Designing a Minibinder Against a DUF2384 Domain Protein from Luteibacter

A binder for this site on the Luteibacter DUF2384 domain-containing protein has to meet two kinds of chemistry at once. The surface is largely helical and offers proline, leucine, cysteine, valine and aromatic side chains, which can be shielded from water by packing. Beside them lie aspartates and a polar loop, whose groups are costly to bury without a partner.

Target sequence: MPQTSPTFAELASELTRLHDAREAAITRALDALEGSHPPLAQLMLCCIGDRQRAARWLVMPQRAFAGRSACDMLADGDVDAVWDQVVFKQFGTVAAV

Starting binder, 63 residues: SPLLRLVSRFNAAGGFTPEEQRTAREQFAKALSGDPKEIRDALKILADLLDRKEKELARAANN

The two are predicted to dock like this:
Amino acid sequence: MPQTSPTFAELASELTRLHDAREAAITRALDALEGSHPPLAQLMLCCIGDRQRAARWLVMPQRAFAGRSACDMLADGDVDAVWDQVVFKQFGTVAAV
Amino acid sequence: SPLLRLVSRFNAAGGFTPEEQRTAREQFAKALSGDPKEIRDALKILADLLDRKEKELARAANN
Repeated sequence: MPQTSPTFAELASELTRLHDAREAAITRALDALEGSHPPLAQLMLCCIGDRQRAARWLVMPQRAFAGRSACDMLADGDVDAVWDQVVFKQFGTVAAV
Repeated sequence: SPLLRLVSRFNAAGGFTPEEQRTAREQFAKALSGDPKEIRDALKILADLLDRKEKELARAANN
């Protein structure tokens, strides 16, 4: 039986479930990019060299996107903004090390 | 890898015009999906663009 704090046990379980769902969505986001914009996805993977780190970059909030992710920019159709971050900003430095 | 070295140079340089940005996007796409000749041509265009931009920036910094 759960102890005297079932609210925190429920919160911990929910946070784990949301974390797992987010991790699955992150993997799907990179897969989707590889299907829809293969050269951009390949460039990101060449620069980062690690699929998990590339996928995380794709979904992380960025100041360059006003707190939105590259995935959000792609959803809006602004592929050029993502290309510009990869090519012209310190993308490789942040991701490589 | 020549591609990674080019990206690193673009990351460092800055000050690209919208036209230069469009050219770089197009040529990186070709370098990542073209046949060997198209890849070689795209990498040359990228290198030439960087050479010109880096000289421009070096002159500005010296003045």

Every structure and every conclusion about binding described here came from computational prediction rather than measurement.

In the starting model, the binder's first helix laid Leu3, Leu4 and Val7 against target Leu43, Cys46 and Cys47, while its Phe10 and Asn11 reached target Val87, Phe88 and Lys89. Binder Phe16, in the following loop, also met Phe88. The second helix ran from Phe88 past the target's aspartates and Trp83 to Pro39. Each substitution was made in the working design, the best obtained up to that point, and judged against it.

The first design carried L32F. Leu32, in the binder's second helix, packed against target Pro39, Gln42 and Leu43. The variant was predicted to lose a great deal of affinity. It could not be placed on the target with confidence, so its contacts were unknown. Phenylalanine is hydrophobic like leucine, but its broad, rigid ring may have been a poor fit for the space.

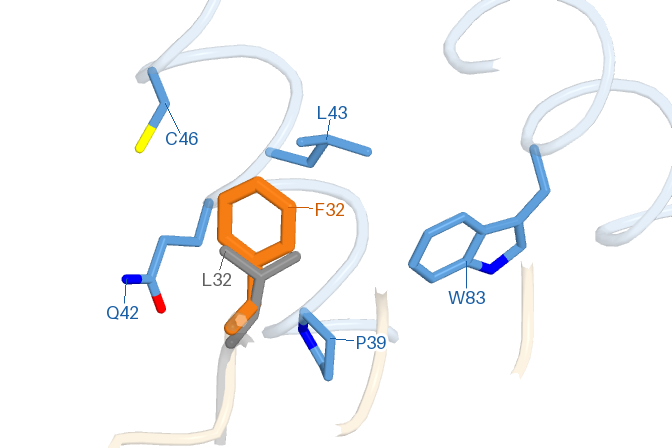
L32F laid onto the earlier design's pose near target Pro39, Gln42 and Leu43, with the old side chain gray, the new one orange and target residues blue. The close-ups each come from a single predicted structure, whose polar contacts are dashed; the text counts only contacts that most of the models share.

S33F altered the adjacent binder loop, where Ser33 had no steady contact with the target. The prediction was a regression from the working design. Again no reliable pose emerged. An exposed aromatic ring may have disturbed the loop, although there were no contacts from which to judge.

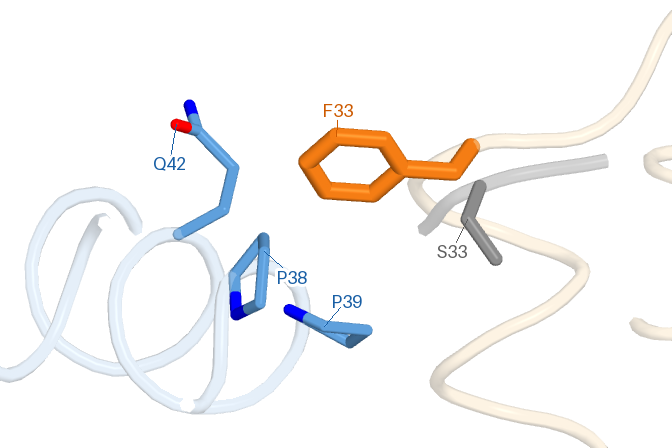
S33F near target Pro38, Pro39 and Gln42.

L32H replaced the binder leucine lying against target Pro39, Gln42 and Leu43 with histidine. In short, the predicted result was far worse. The binding arrangement became uncertain, as it had with phenylalanine. Both residues are flat rings, and histidine adds polar nitrogens that would be costly to bury against nonpolar side chains.

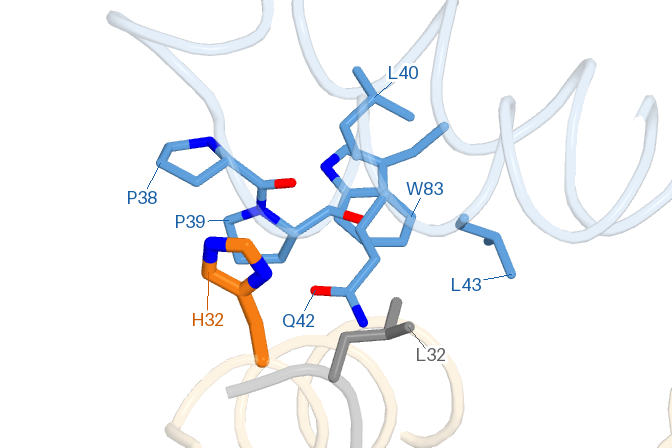
L32H laid onto the earlier design's pose near target Pro39, Gln42 and Leu43.

L32I exchanged the same leucine, with the same target neighbors, for its isomer. The variant kept about the same predicted affinity. Ile32 still packed on Pro39, Gln42 and Leu43, suggesting that aliphatic character and size mattered more than the position of the branch. With no gain, leucine was retained.

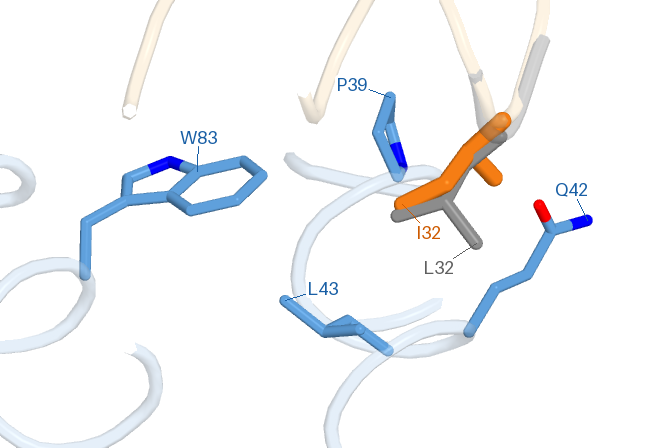
L32I beside target Pro39, Gln42 and Leu43.

R25W changed a second-helix arginine that lay against target Asp80 and Trp83 and formed salt bridges with Asp80 and Asp84. Against the working design, this was a large predicted regression. The model settled on no dependable pose. Tryptophan offers ample packing surface but no positive charge, so it probably left the aspartates without a partner.

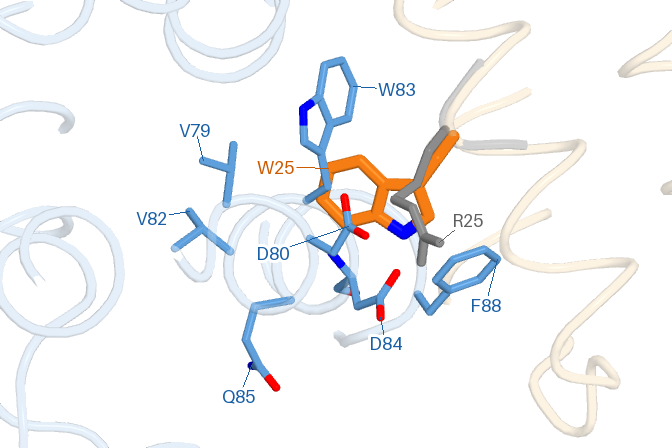
R25W laid onto the earlier design's pose near target Asp80, Trp83 and Asp84.

E20W was made earlier in the binder's second helix, at a glutamate with no consistent target contact. In a word, the prediction was worse. The variant's placement was uncertain, and the contacts did not explain why. One possibility was that an exposed glutamate simply suited this helix better than a large hydrophobic group.

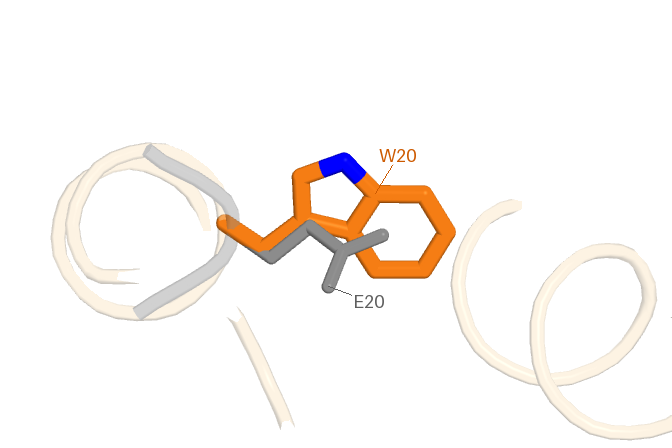
E20W, with no target residue close enough to be drawn.

Q21R changed the next binder residue, a glutamine that packed on target Phe88. The variant gained predicted affinity and became the working design. Arg21 also packed on Phe88, so the list of partners had not changed. Arginine can, however, lay its positive guanidinium group against an aromatic ring, and the nearby target Asp84 may also have favored the charge.

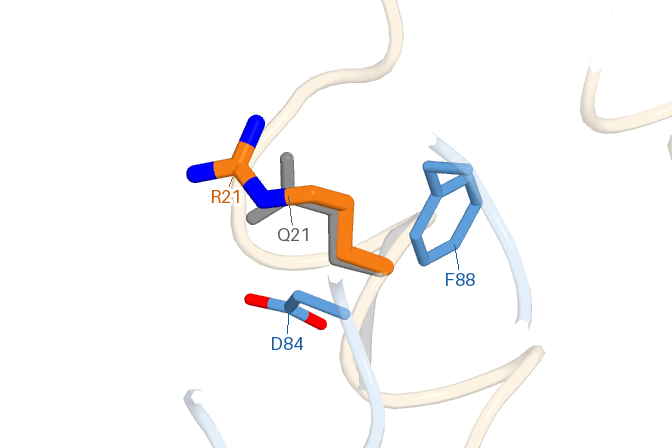
Q21R near target Asp84 and Phe88.

L32H was then tested with Arg21 present, binder Leu32 still touching target Pro39, Gln42 and Leu43. The design was predicted to fall behind the working design, though by less than before. This time His32 held a pose against the same target residues. Keeping those neighbors was evidently insufficient, perhaps because a polar ring matched them less well than leucine did.

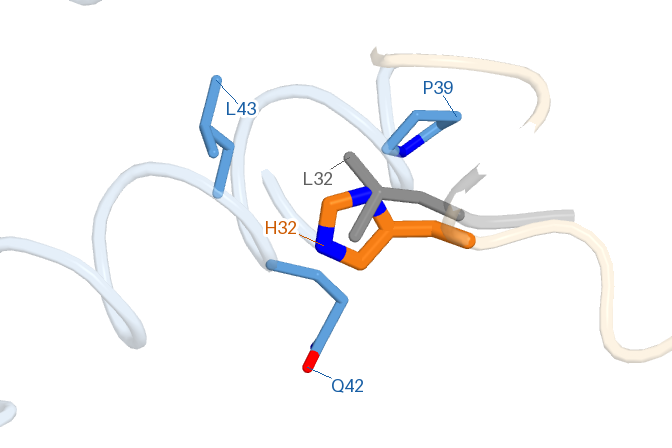
L32H in the Arg21 binder, beside target Pro39, Gln42 and Leu43.

F28L reduced a second-helix side chain that packed against target Leu43, Trp83 and Val87. The computed verdict was better, and Leu28 joined Arg21 in the working design. Leucine kept Trp83 and Val87 but no longer reached Leu43, and binder Val7 lost its contact with target Cys47. Lost contacts could not account for a gain, but the smaller side chain may have let the helix sit more comfortably.

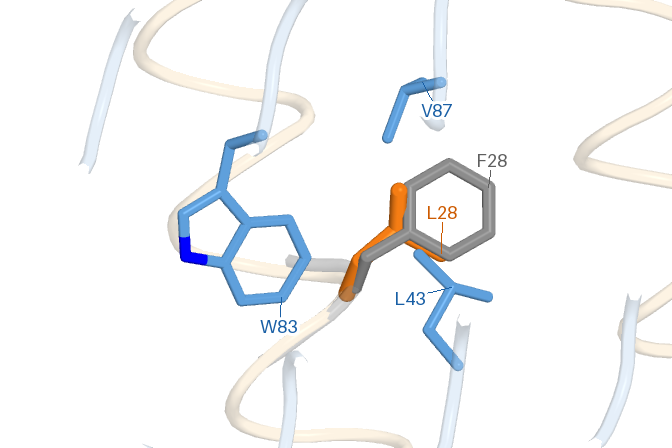
F28L near target Leu43, Trp83 and Val87.

R25E reversed the charge of the binder arginine that packed along target Asp80, Trp83 and Asp84 and paired with both aspartates. The variant suffered a large loss of predicted affinity. No trustworthy pose remained, plausibly because the glutamate was repelled by the acidic patch. Together with R25W, this pointed to a need for positive charge at position 25.

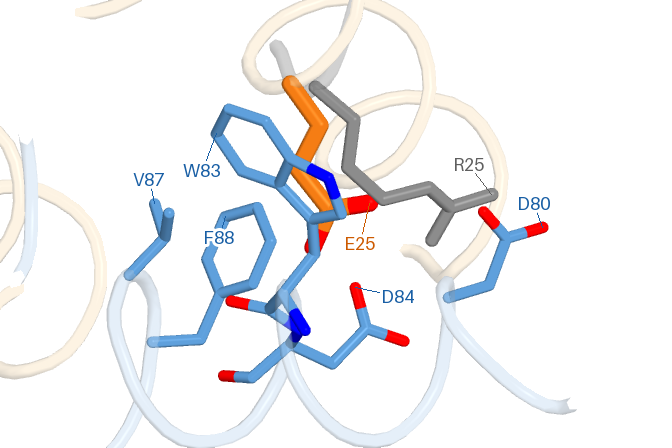
R25E laid onto the earlier design's pose near target Asp80, Trp83 and Asp84.

L4D introduced a charge into the binder's first helix, where Leu4 rested on target Cys46 and Cys47. The prediction marked a steep decline from the working design. Asp4 made only glancing contact with the cysteines. Binder Val7 regained target Cys47, and binder Asn11 packed on target Phe88 and Lys89, but these additions did not compensate. A short carboxylate was probably a poor cover for the largely nonpolar sulfur-containing side chains.

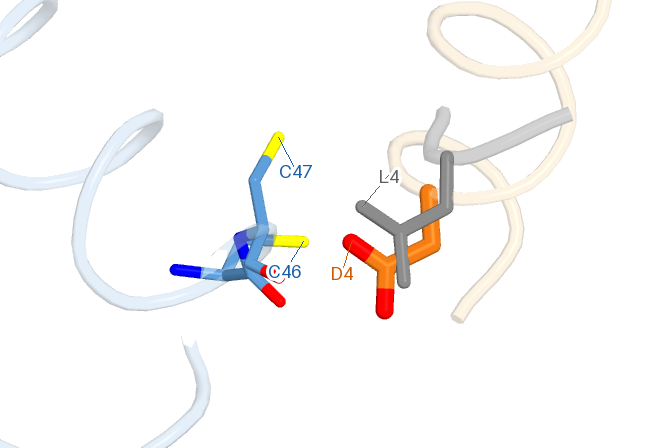
L4D beside target Cys46 and Cys47.

N11K lengthened a residue farther along the first helix. In the working design, Asn11 only grazed the target segment from Val87 to Phe91. The predicted outcome was better, and Lys11 was carried forward with Arg21 and Leu28. The lysine formed hydrogen bonds to the backbone of target Val86 and Lys89 and packed against Phe88, Lys89 and Gln90. Its length likely allowed the amino group to reach carbonyl oxygens at the end of the target helix, where positive charge is generally favorable, while its hydrocarbon stem supplied packing.

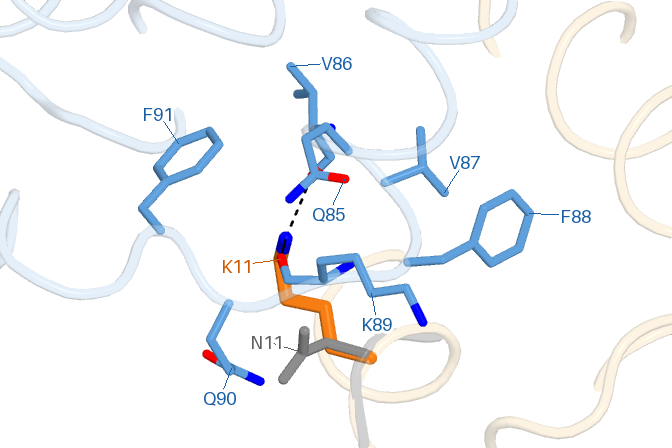
N11K beside target Val86, Phe88, Lys89 and Gln90.

A29E replaced a small second-helix residue that touched target Pro39 and Trp83. The variant lost affinity in the prediction. Glu29 kept both neighbors, while binder Lys11 lost its packing on target Gln90. The likely cost was a carboxylate placed against two nonpolar rings with no positive partner.

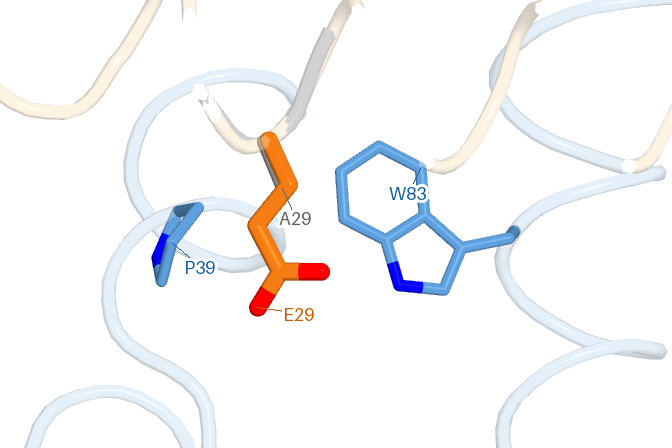
A29E beside target Pro39 and Trp83.

S33T added a methyl group to the binder's loop serine, which by then brushed target Pro39. The prediction showed essentially no change from the working design. Thr33 packed on Pro39, but this small contact at the rim apparently contributed little, and serine was kept.

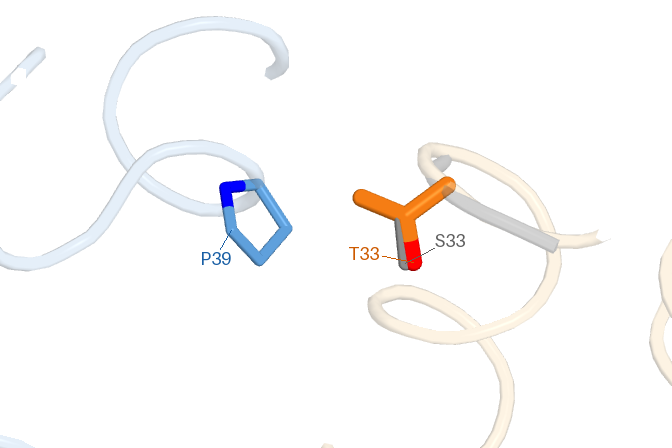
S33T beside target Pro39.

L32R put a long, charged side chain in place of the binder leucine that packed on target Pro39, Gln42 and Leu43. In sum, the computed result was far worse. Arg32 retained only Pro39, and binder Lys11 no longer packed on target Gln90. Unlike the arginine at position 25, it found no acidic partner, and it probably could not replace leucine's compact nonpolar fit.

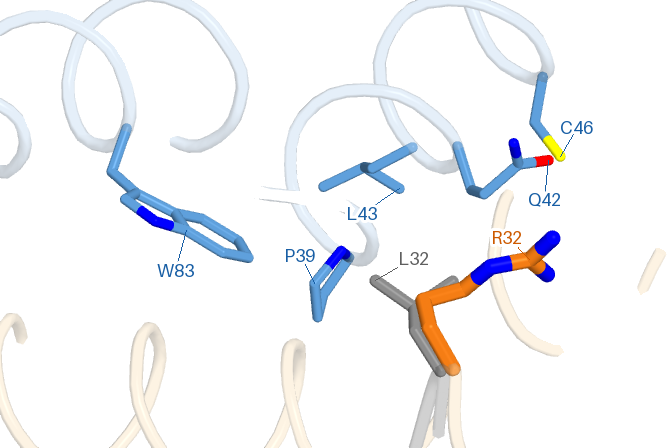
L32R near target Pro39, Gln42 and Leu43.

R21V shortened binder Arg21, which in the working design now formed a salt bridge with target Asp84 as well as packing on Phe88. The variant was predicted to lose much of its affinity. Val21 still touched Phe88, but the salt bridge was gone, as was the contact of binder Ala24 with Phe88. Since glutamine, valine and arginine all met the ring, arginine's advantage most likely lay in its charge and reach.

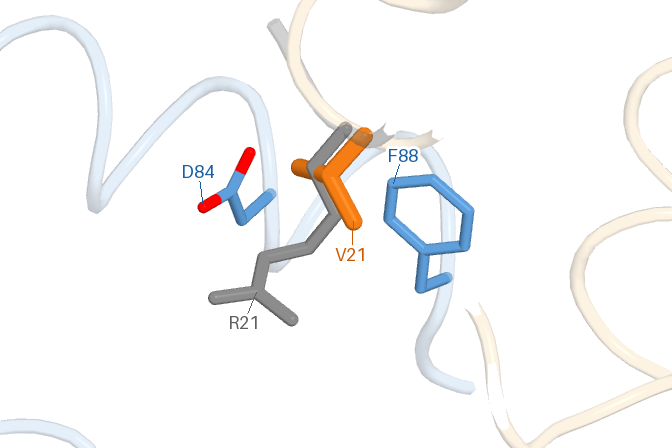
R21V near target Asp84 and Phe88.

F16V changed the loop between the binder's first two helices, where Phe16 lay against target Phe88. This was a large predicted step back from the working design. Val16 still contacted Phe88, while binder Lys11 lost target Gln90. Valine presumably covered less of the ring and may have given less support to the surrounding binder residues.

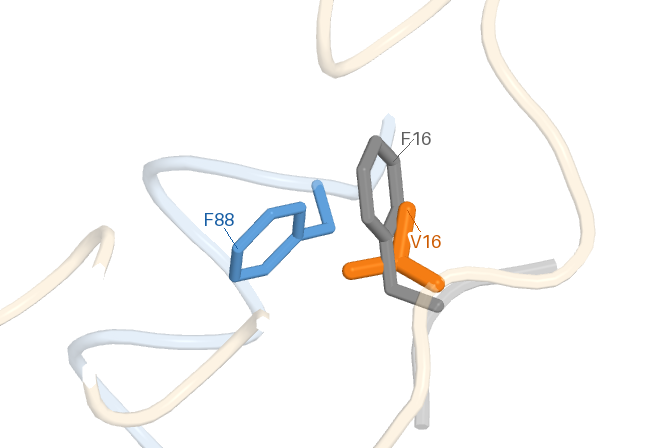
F16V beside target Phe88.

A29Y placed an aromatic side chain where binder Ala29 touched target Pro39 and Trp83. The predicted effect was neutral, and alanine stayed. Tyr29 packed on Pro39, but neither it nor binder Leu28 contacted Trp83. Favorable packing of the ring on proline may have offset those losses. The result also suggested that glutamate's difficulty here had been charge more than size.

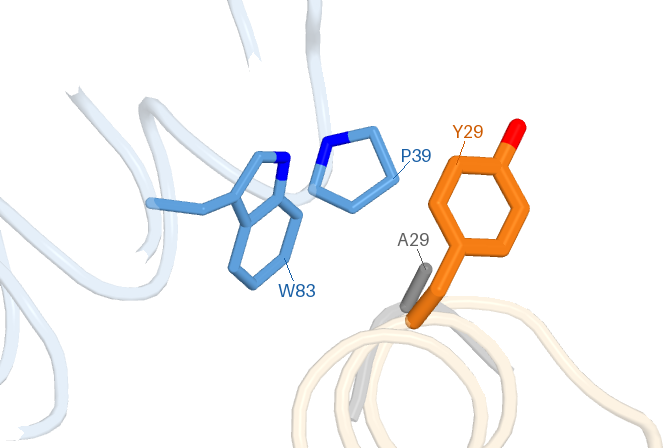
A29Y near target Pro39 and Trp83.

S33W put tryptophan at the binder loop position where serine lightly touched target Pro39. The variant lost predicted affinity. Trp33 nevertheless packed on target Pro38 and Pro39 and formed hydrogen bonds with the Pro38 backbone and Gln42, while binder Lys11 lost target Gln90. The new contacts did not explain the decline. As with S33F, a bulky ring may have strained the loop or shifted the binder.

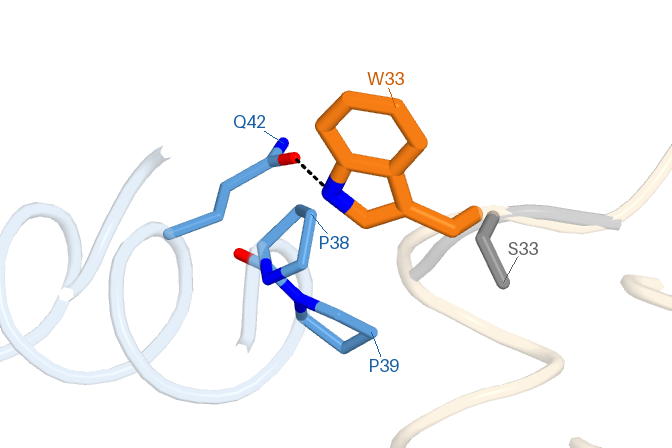
S33W beside target Pro38, Pro39 and Gln42.

The best design overall was Q21R/F28L/N11K. It was predicted to bind far better than the starting binder, and its interface was modelled with confidence.

Final binder: SPLLRLVSRFKAAGGFTPEERRTAREQLAKALSGDPKEIRDALKILADLLDRKEKELARAANN

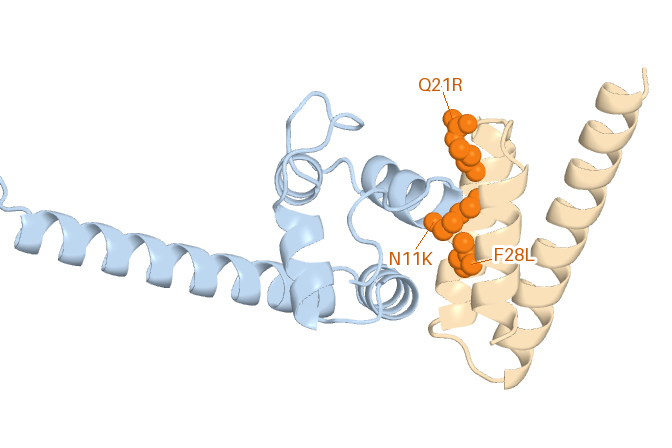
The final complex, with the target pale blue, the binder pale orange and the side chains that differ from the start shown as orange spheres.

The predictions favored a binder that covered the target's nonpolar surface with well-sized hydrophobic side chains. These were leucine at position 4 against Cys46 and Cys47, phenylalanine at 16 against Phe88, leucine at 28 against Trp83 and Val87, and leucine or isoleucine at 32 against Pro39, Gln42 and Leu43. Binder Phe10 and Ala24 also packed around Phe88, although neither was varied. Long, positive side chains were favored at the polar edge: arginine at 25 for target Asp80 and Asp84, arginine at 21 for Asp84 and Phe88, and lysine at 11 for the backbone of Val86 and Lys89.

The predictions disfavored acidic residues at binder positions 4, 25 and 29, loss of the positive charge at 21 or 25, valine at 16, rings or arginine at 32, and large aromatics at 20 and 33. Position 29 accepted alanine or tyrosine, and position 33 serine or threonine. Across this site, matching the size and charge of a side chain to its neighbors was a better guide to predicted binding than adding contacts.